The binder covered a surface built around a target β-strand, with hydrophobic side chains on the neighbouring strands and loops on its flanks. The target was a Zn-ribbon domain-containing OB-fold protein from Pseudomonadota, and the binder was a 94-residue minibinder. All structures and effects on binding were computed rather than measured.

Target sequence: MIVSDPLMKPTPRITQDSVEFWQFTTEGKLMLRHCNACGNQMYYPRIICTQCLSTDLGWTQASGRGRVYAVSIIHRAAVEAFRAGGPYALAIVALEEGQRLMTNIVDCAPEDVVIDMPVELVFEPRGDVAIPLFRPAQS

Starting binder: GERIEYEYWYLFGNEVYLEYRNGRAVRVTLYYEDDDGDDMVAEFDYDEDDDGNFTPVRYQPNVRMRVEGNEGIIYIYDEDDYDEVVEEMRFRIQ

Here is the predicted structure of the unmutated complex.
Amino acid sequence: MIVSDPLMKPTPRITQDSVEFWQFTTEGKLMLRHCNACGNQMYYPRIICTQCLSTDLGWTQASGRGRVYAVSIIHRAAVEAFRAGGPYALAIVALEEGQRLMTNIVDCAPEDVVIDMPVELVFEPRGDVAIPLFRPAQS
Amino acid sequence: GERIEYEYWYLFGNEVYLEYRNGRAVRVTLYYEDDDGDDMVAEFDYDEDDDGNFTPVRYQPNVRMRVEGNEGIIYIYDEDDYDEVVEEMRFRIQ
């Protein structure tokens, strides 16, 4: 019997702006871009601060803890690659650091994902990088 | 003087806008695509006469909204089968 593999999900586009961010994901780290000049924190890997335009940027590691800010439970995905897996939850996660990111909530039934649910980071390997996903926080 | 604030986000191709007046959500607008890829809008206003409820002001028969506690919940149903939920969206509404 031939068991179908899960559909291959697309890999992220790695650019000069994002290469370090994606390297950190292979080490199990979700790194936030930090402006050393004004203190602004940015989720997306930038080379210029979006607040003060400084190029003096560093990184700070996110704790991996957050809460669901908004969720869409997709019962019938438009994209074929996601349709075969059944319903899934796409959420905006508010990190405890204050930044928001859009990602999937995994390791639970999608219908159990609710606003303010505590979630924690889990990485899914994908090609040469890992995707930051979130799952219900373990107590 | 009223304080008017807006909140919006994108979630899997949908745009949700919330209009607040004095800290209370008074309008929710959903932009979405129908099954043919056409841009659609559904819009709901807080009903001052029906405490805590929102009523449609741009009606789409396959889109419903309700409030549970601090959550707004929008359901998008199949255009030909209103028993089939295509997408369920939950968000804080105050």

Initially, the binder's eighth strand made backbone hydrogen bonds from Val86, Glu88 and Arg90 to the target stretch between Val71 and Arg76. Its first strand and the following loop placed Trp9, Leu11 and Phe12 against the adjoining hydrophobic surface.

The first variant was Leu11Ile/Val86Met. Leu11 had touched target Val71, Ser72, Leu90 and Ala91, while Val86 made backbone bonds to target His75 and Arg76. With these mutations, the complex was predicted to hold about as well as before, so the starting design stayed. Ile11 had no steady contact, Met86 kept only the His75 bond, and binder Asp35 lost its salt bridge to Arg76. The contacts did not explain why this cost so little.

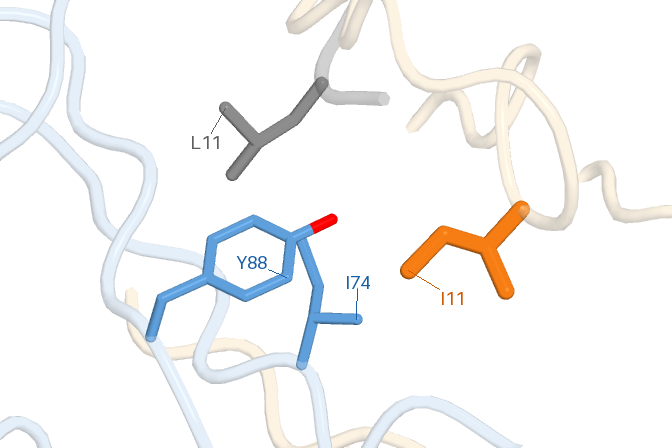
Leu11Ile with the old binder laid onto the new pose, showing the old side chain in gray, the new in orange, and target Ile74 and Tyr88 in blue. Dashes in these pictures mark polar contacts in a single prediction; the text goes by what most predictions agree on, which may be fewer bonds.

Phe12His/Arg90Phe changed a loop residue resting on target Ile74 and Leu90 and a strand residue paired with target Val71. When evaluated, it helped predicted binding greatly and became the best design so far. His12 kept the same partners, Phe90 additionally reached target Ile73 and Ile115, and binder Leu11 gained target Met102. Either the smaller loop residue or the broader hydrophobic coverage could have been responsible.

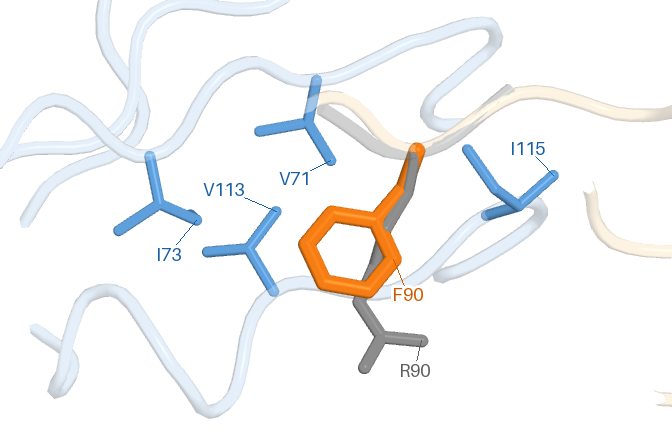
Arg90Phe beside target Val71, Ile73, Val113 and Ile115.

Leu11His/Glu84Pro replaced the leucine nestled among target Val71, Leu90, Ile92 and Met102, and a glutamate salt-bridged to target Arg76. Its effect was to lower predicted affinity sharply, and it was dropped. The binder could not be placed reliably. Burying polar histidine among hydrophobic groups was a plausible cause, though proline also removed a charge and would have constrained its loop.

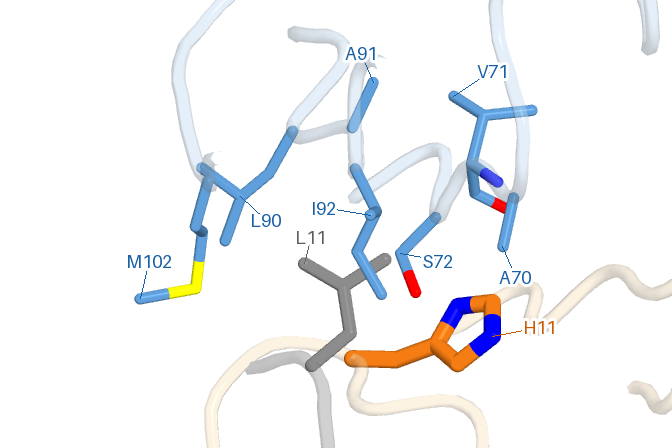
Leu11His laid onto the earlier design's pose, among target Val71, Leu90, Ile92 and Met102.

Trp9Phe/Phe90Arg shrank the ring lying on target Tyr69, Ala70 and Ile92, and removed the one on target Val71, Ile73 and Ile115. When both were introduced, modelled binding improved, making this the best design so far. Phe9 kept the tryptophan's partners, while Arg90 touched only Val71. Binder Glu7 gained a salt bridge to target Arg100, and binder Glu71 a hydrogen bond to the Ile115 backbone. The smaller ring may have seated better, and Phe90 was evidently not needed to outperform the start.

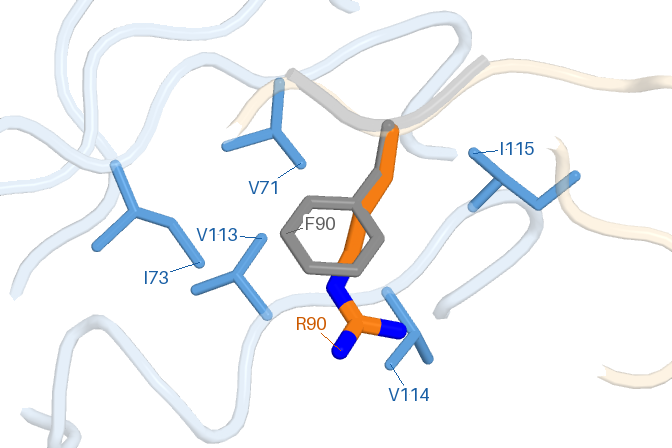
Phe90Arg near target Val71, Ile73, Val113, Val114 and Ile115.

Met89Gly/Arg90Leu altered adjacent residues that lay against target Ser72 and Val71. Against the best design so far, it was predicted to be a far poorer binder and was set aside. Leu90 on the binder kept the backbone bond and reached target Ile115, but Gly89 only grazed the surface, and binder Leu11 lost target Leu90, Ala91 and Met102. Flexible glycine may have loosened the pairing strand.

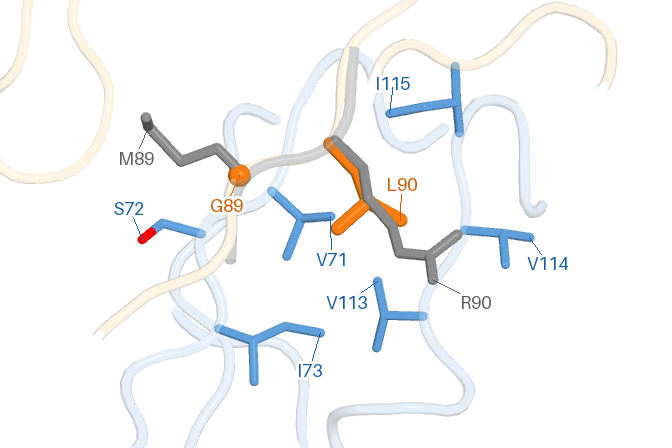
Met89Gly/Arg90Leu with target Val71, Ser72, Ile73 and Ile115.

Glu7Lys/Asp51Ala reversed the charge of a residue bonded to target Tyr69 and Arg100, and trimmed a loop residue with no lasting target contact. The modelled complex stayed about as strong, and neither mutation was kept. Neither new side chain engaged the target steadily, suggesting that the glutamate's bonds were dispensable.

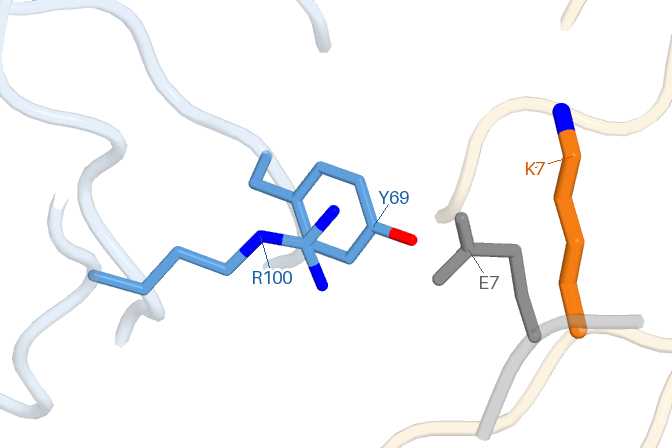
Glu7Lys beside target Tyr69 and Arg100.

Glu7Asp/Asp78Leu shortened that same glutamate and replaced an aspartate salt-bridged to target Arg76. On evaluation it neither helped nor hurt predicted binding appreciably, and was not carried forward. Asp7 held target Tyr69 but lost Arg100, while Leu78 leaned on Arg76. Exposed salt bridges compete with water, which may explain their small apparent value.

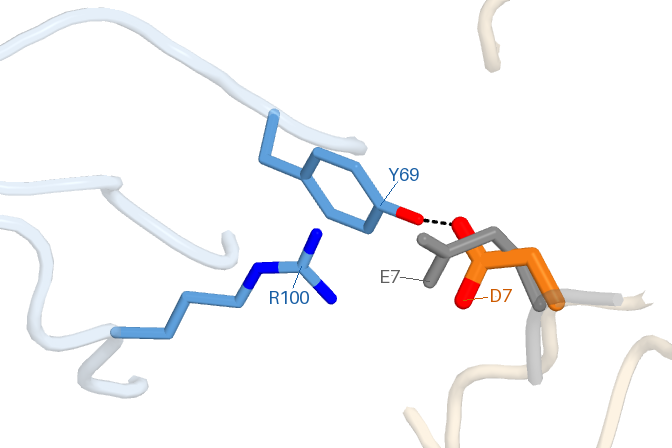
Glu7Asp with target Tyr69 and Arg100.

Asn70Trp/Met89Ser changed a loop residue that brushed target Ile115 and Asp116, and the methionine on target Ser72. The pair lowered computed affinity and was discarded. Trp70 found no steady partner, Ser89 hydrogen-bonded to Ser72, and binder Glu71 lost its bond to Ile115. A hydrogen bond may have been a poor substitute for methionine's packing, or tryptophan may have disturbed its neighbour.

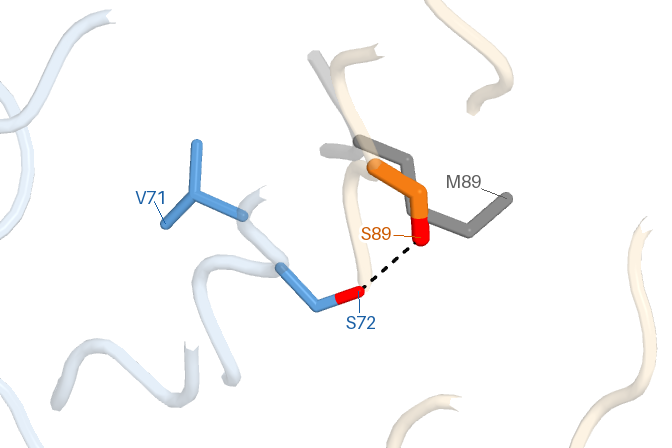
Met89Ser next to target Val71 and Ser72.

His12Trp/Val86Trp enlarged the residue on target Ile74 and Leu90 and the one backbone-paired with target His75 and Arg76. Once these went in, predicted binding weakened greatly, so neither was retained. Both tryptophans kept those contacts, but binder Asp78 lost its salt bridge to Arg76. That loss had been tolerated before, so excess bulk seemed a likelier cause.

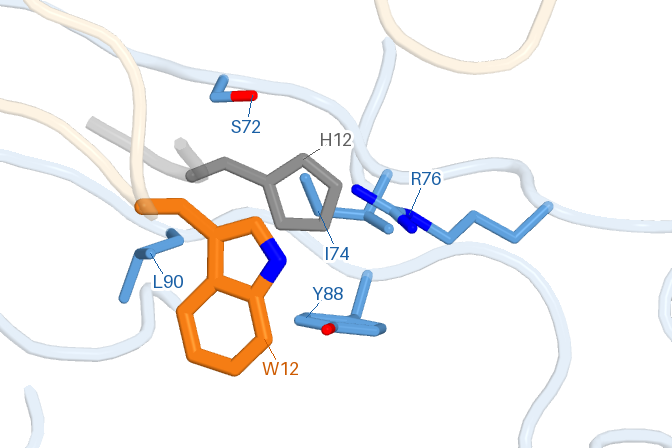
His12Trp among target Ser72, Ile74, Arg76, Tyr88 and Leu90.

Glu7Phe/Val86Ile replaced the partner of target Tyr69 and Arg100 and lengthened the valine beside target His75 and Arg76. Compared with the best design so far, it was expected to bind far more poorly and was rejected. No trustworthy bound structure emerged, leaving no contacts to show which mutation mattered.

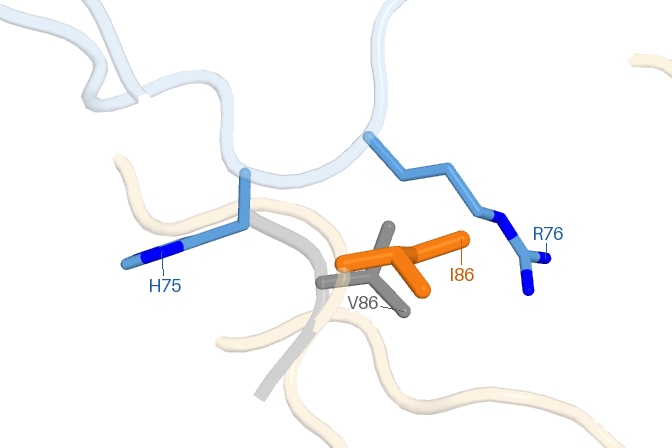
Val86Ile with target His75 and Arg76.

Phe9Val/Leu11Ile changed the ring on target Tyr69, Ala70 and Ile92, and the leucine spanning the adjacent hydrophobic patch. With both mutations, the complex kept roughly its predicted strength, and the best design so far stood. Val9 made only glancing contact and binder Glu7 lost its bonds, but Ile11 covered most of the leucine's patch and binder Asp35 formed a salt bridge with target Arg76. Keeping both positions hydrophobic may have sufficed.

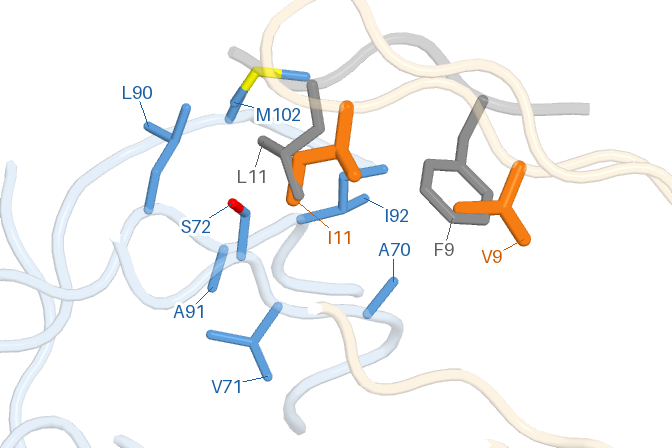
Phe9Val/Leu11Ile against target Ala70, Val71, Leu90, Ile92 and Met102.

Gly1His/Glu15Leu involved two positions without persistent target contacts. Evaluation showed essentially no change in predicted binding, and the pair was left behind. The new residues made no steady contacts either, which probably explained the result.

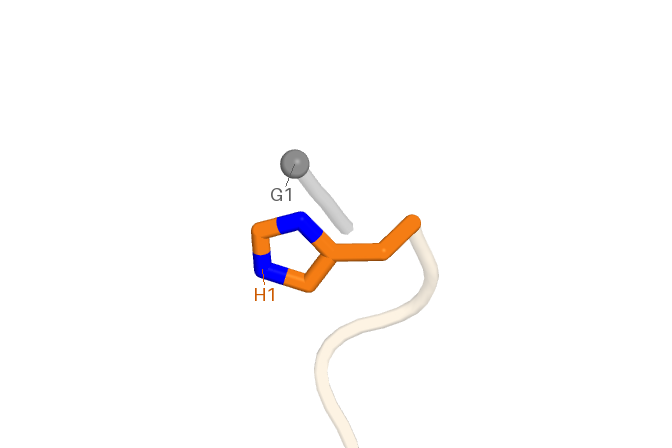
Gly1His with the old binder laid onto the new pose and no target residue near enough to draw.

Phe9Asn/Val86Met put an amide in place of the ring on target Tyr69, Ala70 and Ile92, and changed the valine paired with target His75 and Arg76. This cut modelled affinity steeply and was not kept. Asn9 scarcely reached its partners, while Met86 traded the Arg76 backbone bond for packing. Since Met86 had been tolerated in another combination, suspicion fell on the small, polar residue at position 9.

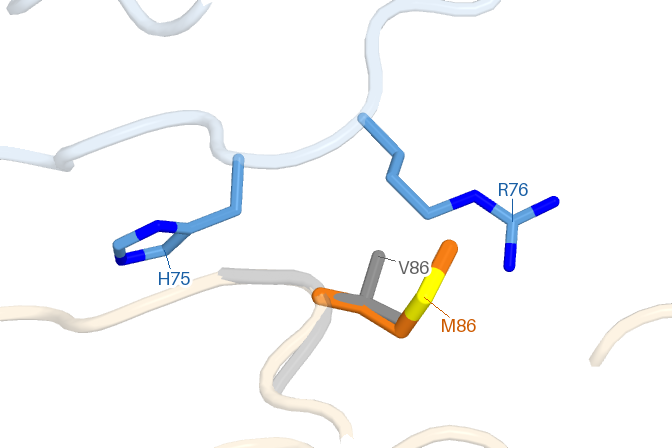
Val86Met beside target His75 and Arg76.

His12Asn/Phe91Ile changed the residue on target Ile74 and Leu90, and a ring that skimmed target Tyr69, Ala70 and Ile115. When the pair was introduced, predicted binding improved, and it became the best design so far. Asn12 kept both partners and Ile91 only brushed Ile115. Binder Arg90 now reached target Val114 and Ile115, and binder Asp35 bridged to target Arg76. Less bulk at either site may have let the binder settle closer.

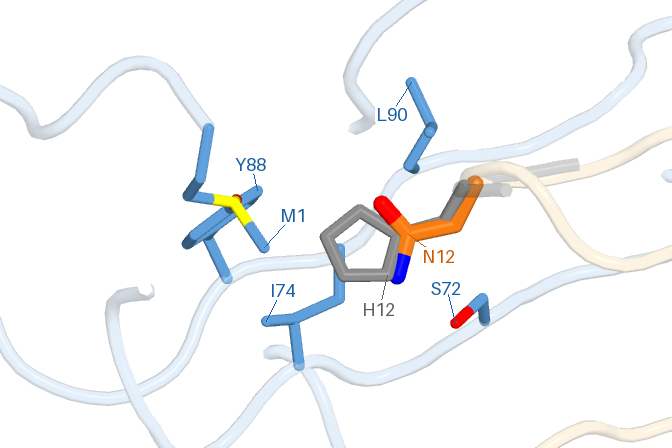
His12Asn with target Met1, Ser72, Ile74, Tyr88 and Leu90.

Leu11Pro/Asn12Phe replaced the leucine in the hydrophobic patch and its neighbour on target Ile74 and Leu90. Against the best design so far, it was predicted to bind far worse and was dropped. Pro11 only grazed target Leu90 and Met102, and Phe12 touched Leu90 alone. Proline lacks the backbone NH that strands use for pairing, so it probably disrupted both structure and packing, though Phe12 may have contributed.

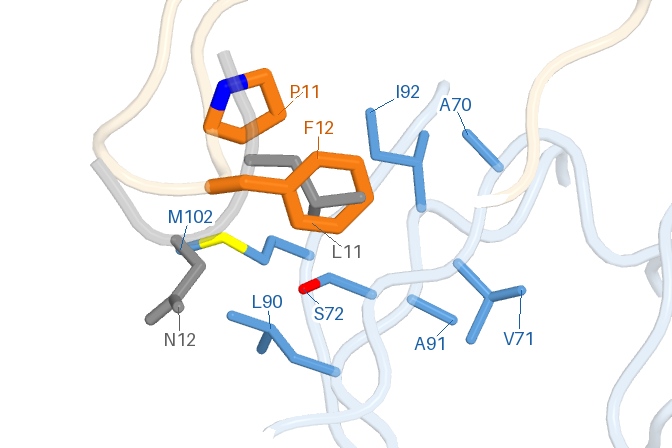
Leu11Pro/Asn12Phe near target Val71, Ser72, Leu90, Ile92 and Met102.

Met89Ser/Arg90Asp changed the residues lying on target Ser72 and on target Val71, Val114 and Ile115. Owing to these mutations, the modelled complex weakened greatly, and they were not adopted. No reliable binding arrangement was found. Both replacements were short and polar, and aspartate is a poor strand former, so packing and strand pairing may both have suffered.

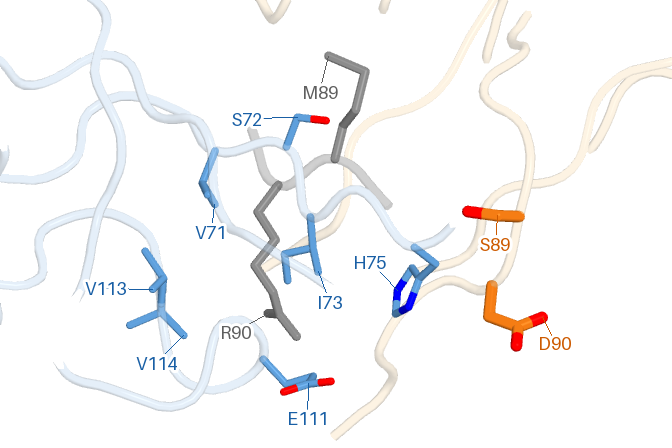
Met89Ser/Arg90Asp laid onto the earlier design's pose, near target Val71, Ser72, Ile73 and Val114.

The best design overall carried Trp9Phe/Phe12Asn/Phe91Ile relative to the start, and was predicted to bind far better, with a confidently modelled interface.

Final binder: GERIEYEYFYLNGNEVYLEYRNGRAVRVTLYYEDDDGDDMVAEFDYDEDDDGNFTPVRYQPNVRMRVEGNEGIIYIYDEDDYDEVVEEMRIRIQ

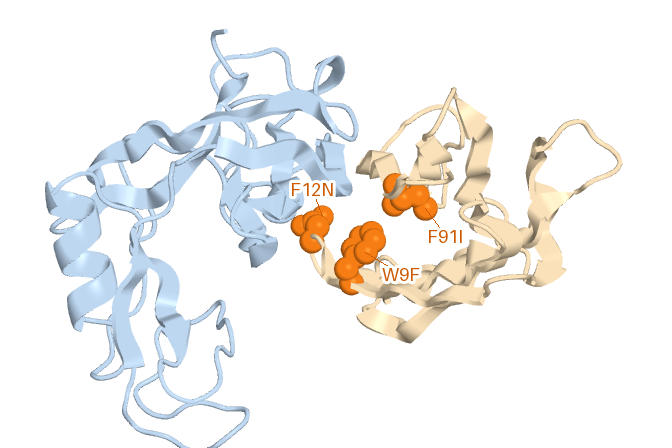
The final complex, with the target in pale blue, the binder in pale orange, and side chains that differ from the start as orange spheres.

For this target, the predictions favored a binder strand paired through positions 86, 88 and 90 with target His75, Ile73 and Val71, backed by hydrophobic packing around target Leu90, Ile92 and Met102. Because mutations came in pairs, individual preferences remained inferences. Binder position 9 suited phenylalanine and position 11 leucine, with valine and isoleucine respectively tolerated. Position 12 did best with a modest polar residue such as asparagine or histidine. The pairing strand fared best with Val86, the long side chains of Met89 and Arg90, and Ile91, while individual salt bridges at the rim appeared expendable. The predictions disfavored variants with polar residues at 9 or 11, proline at 11, tryptophans at 12 and 86, glycine or serine at 89, aspartate at 90, or Phe7 combined with Ile86.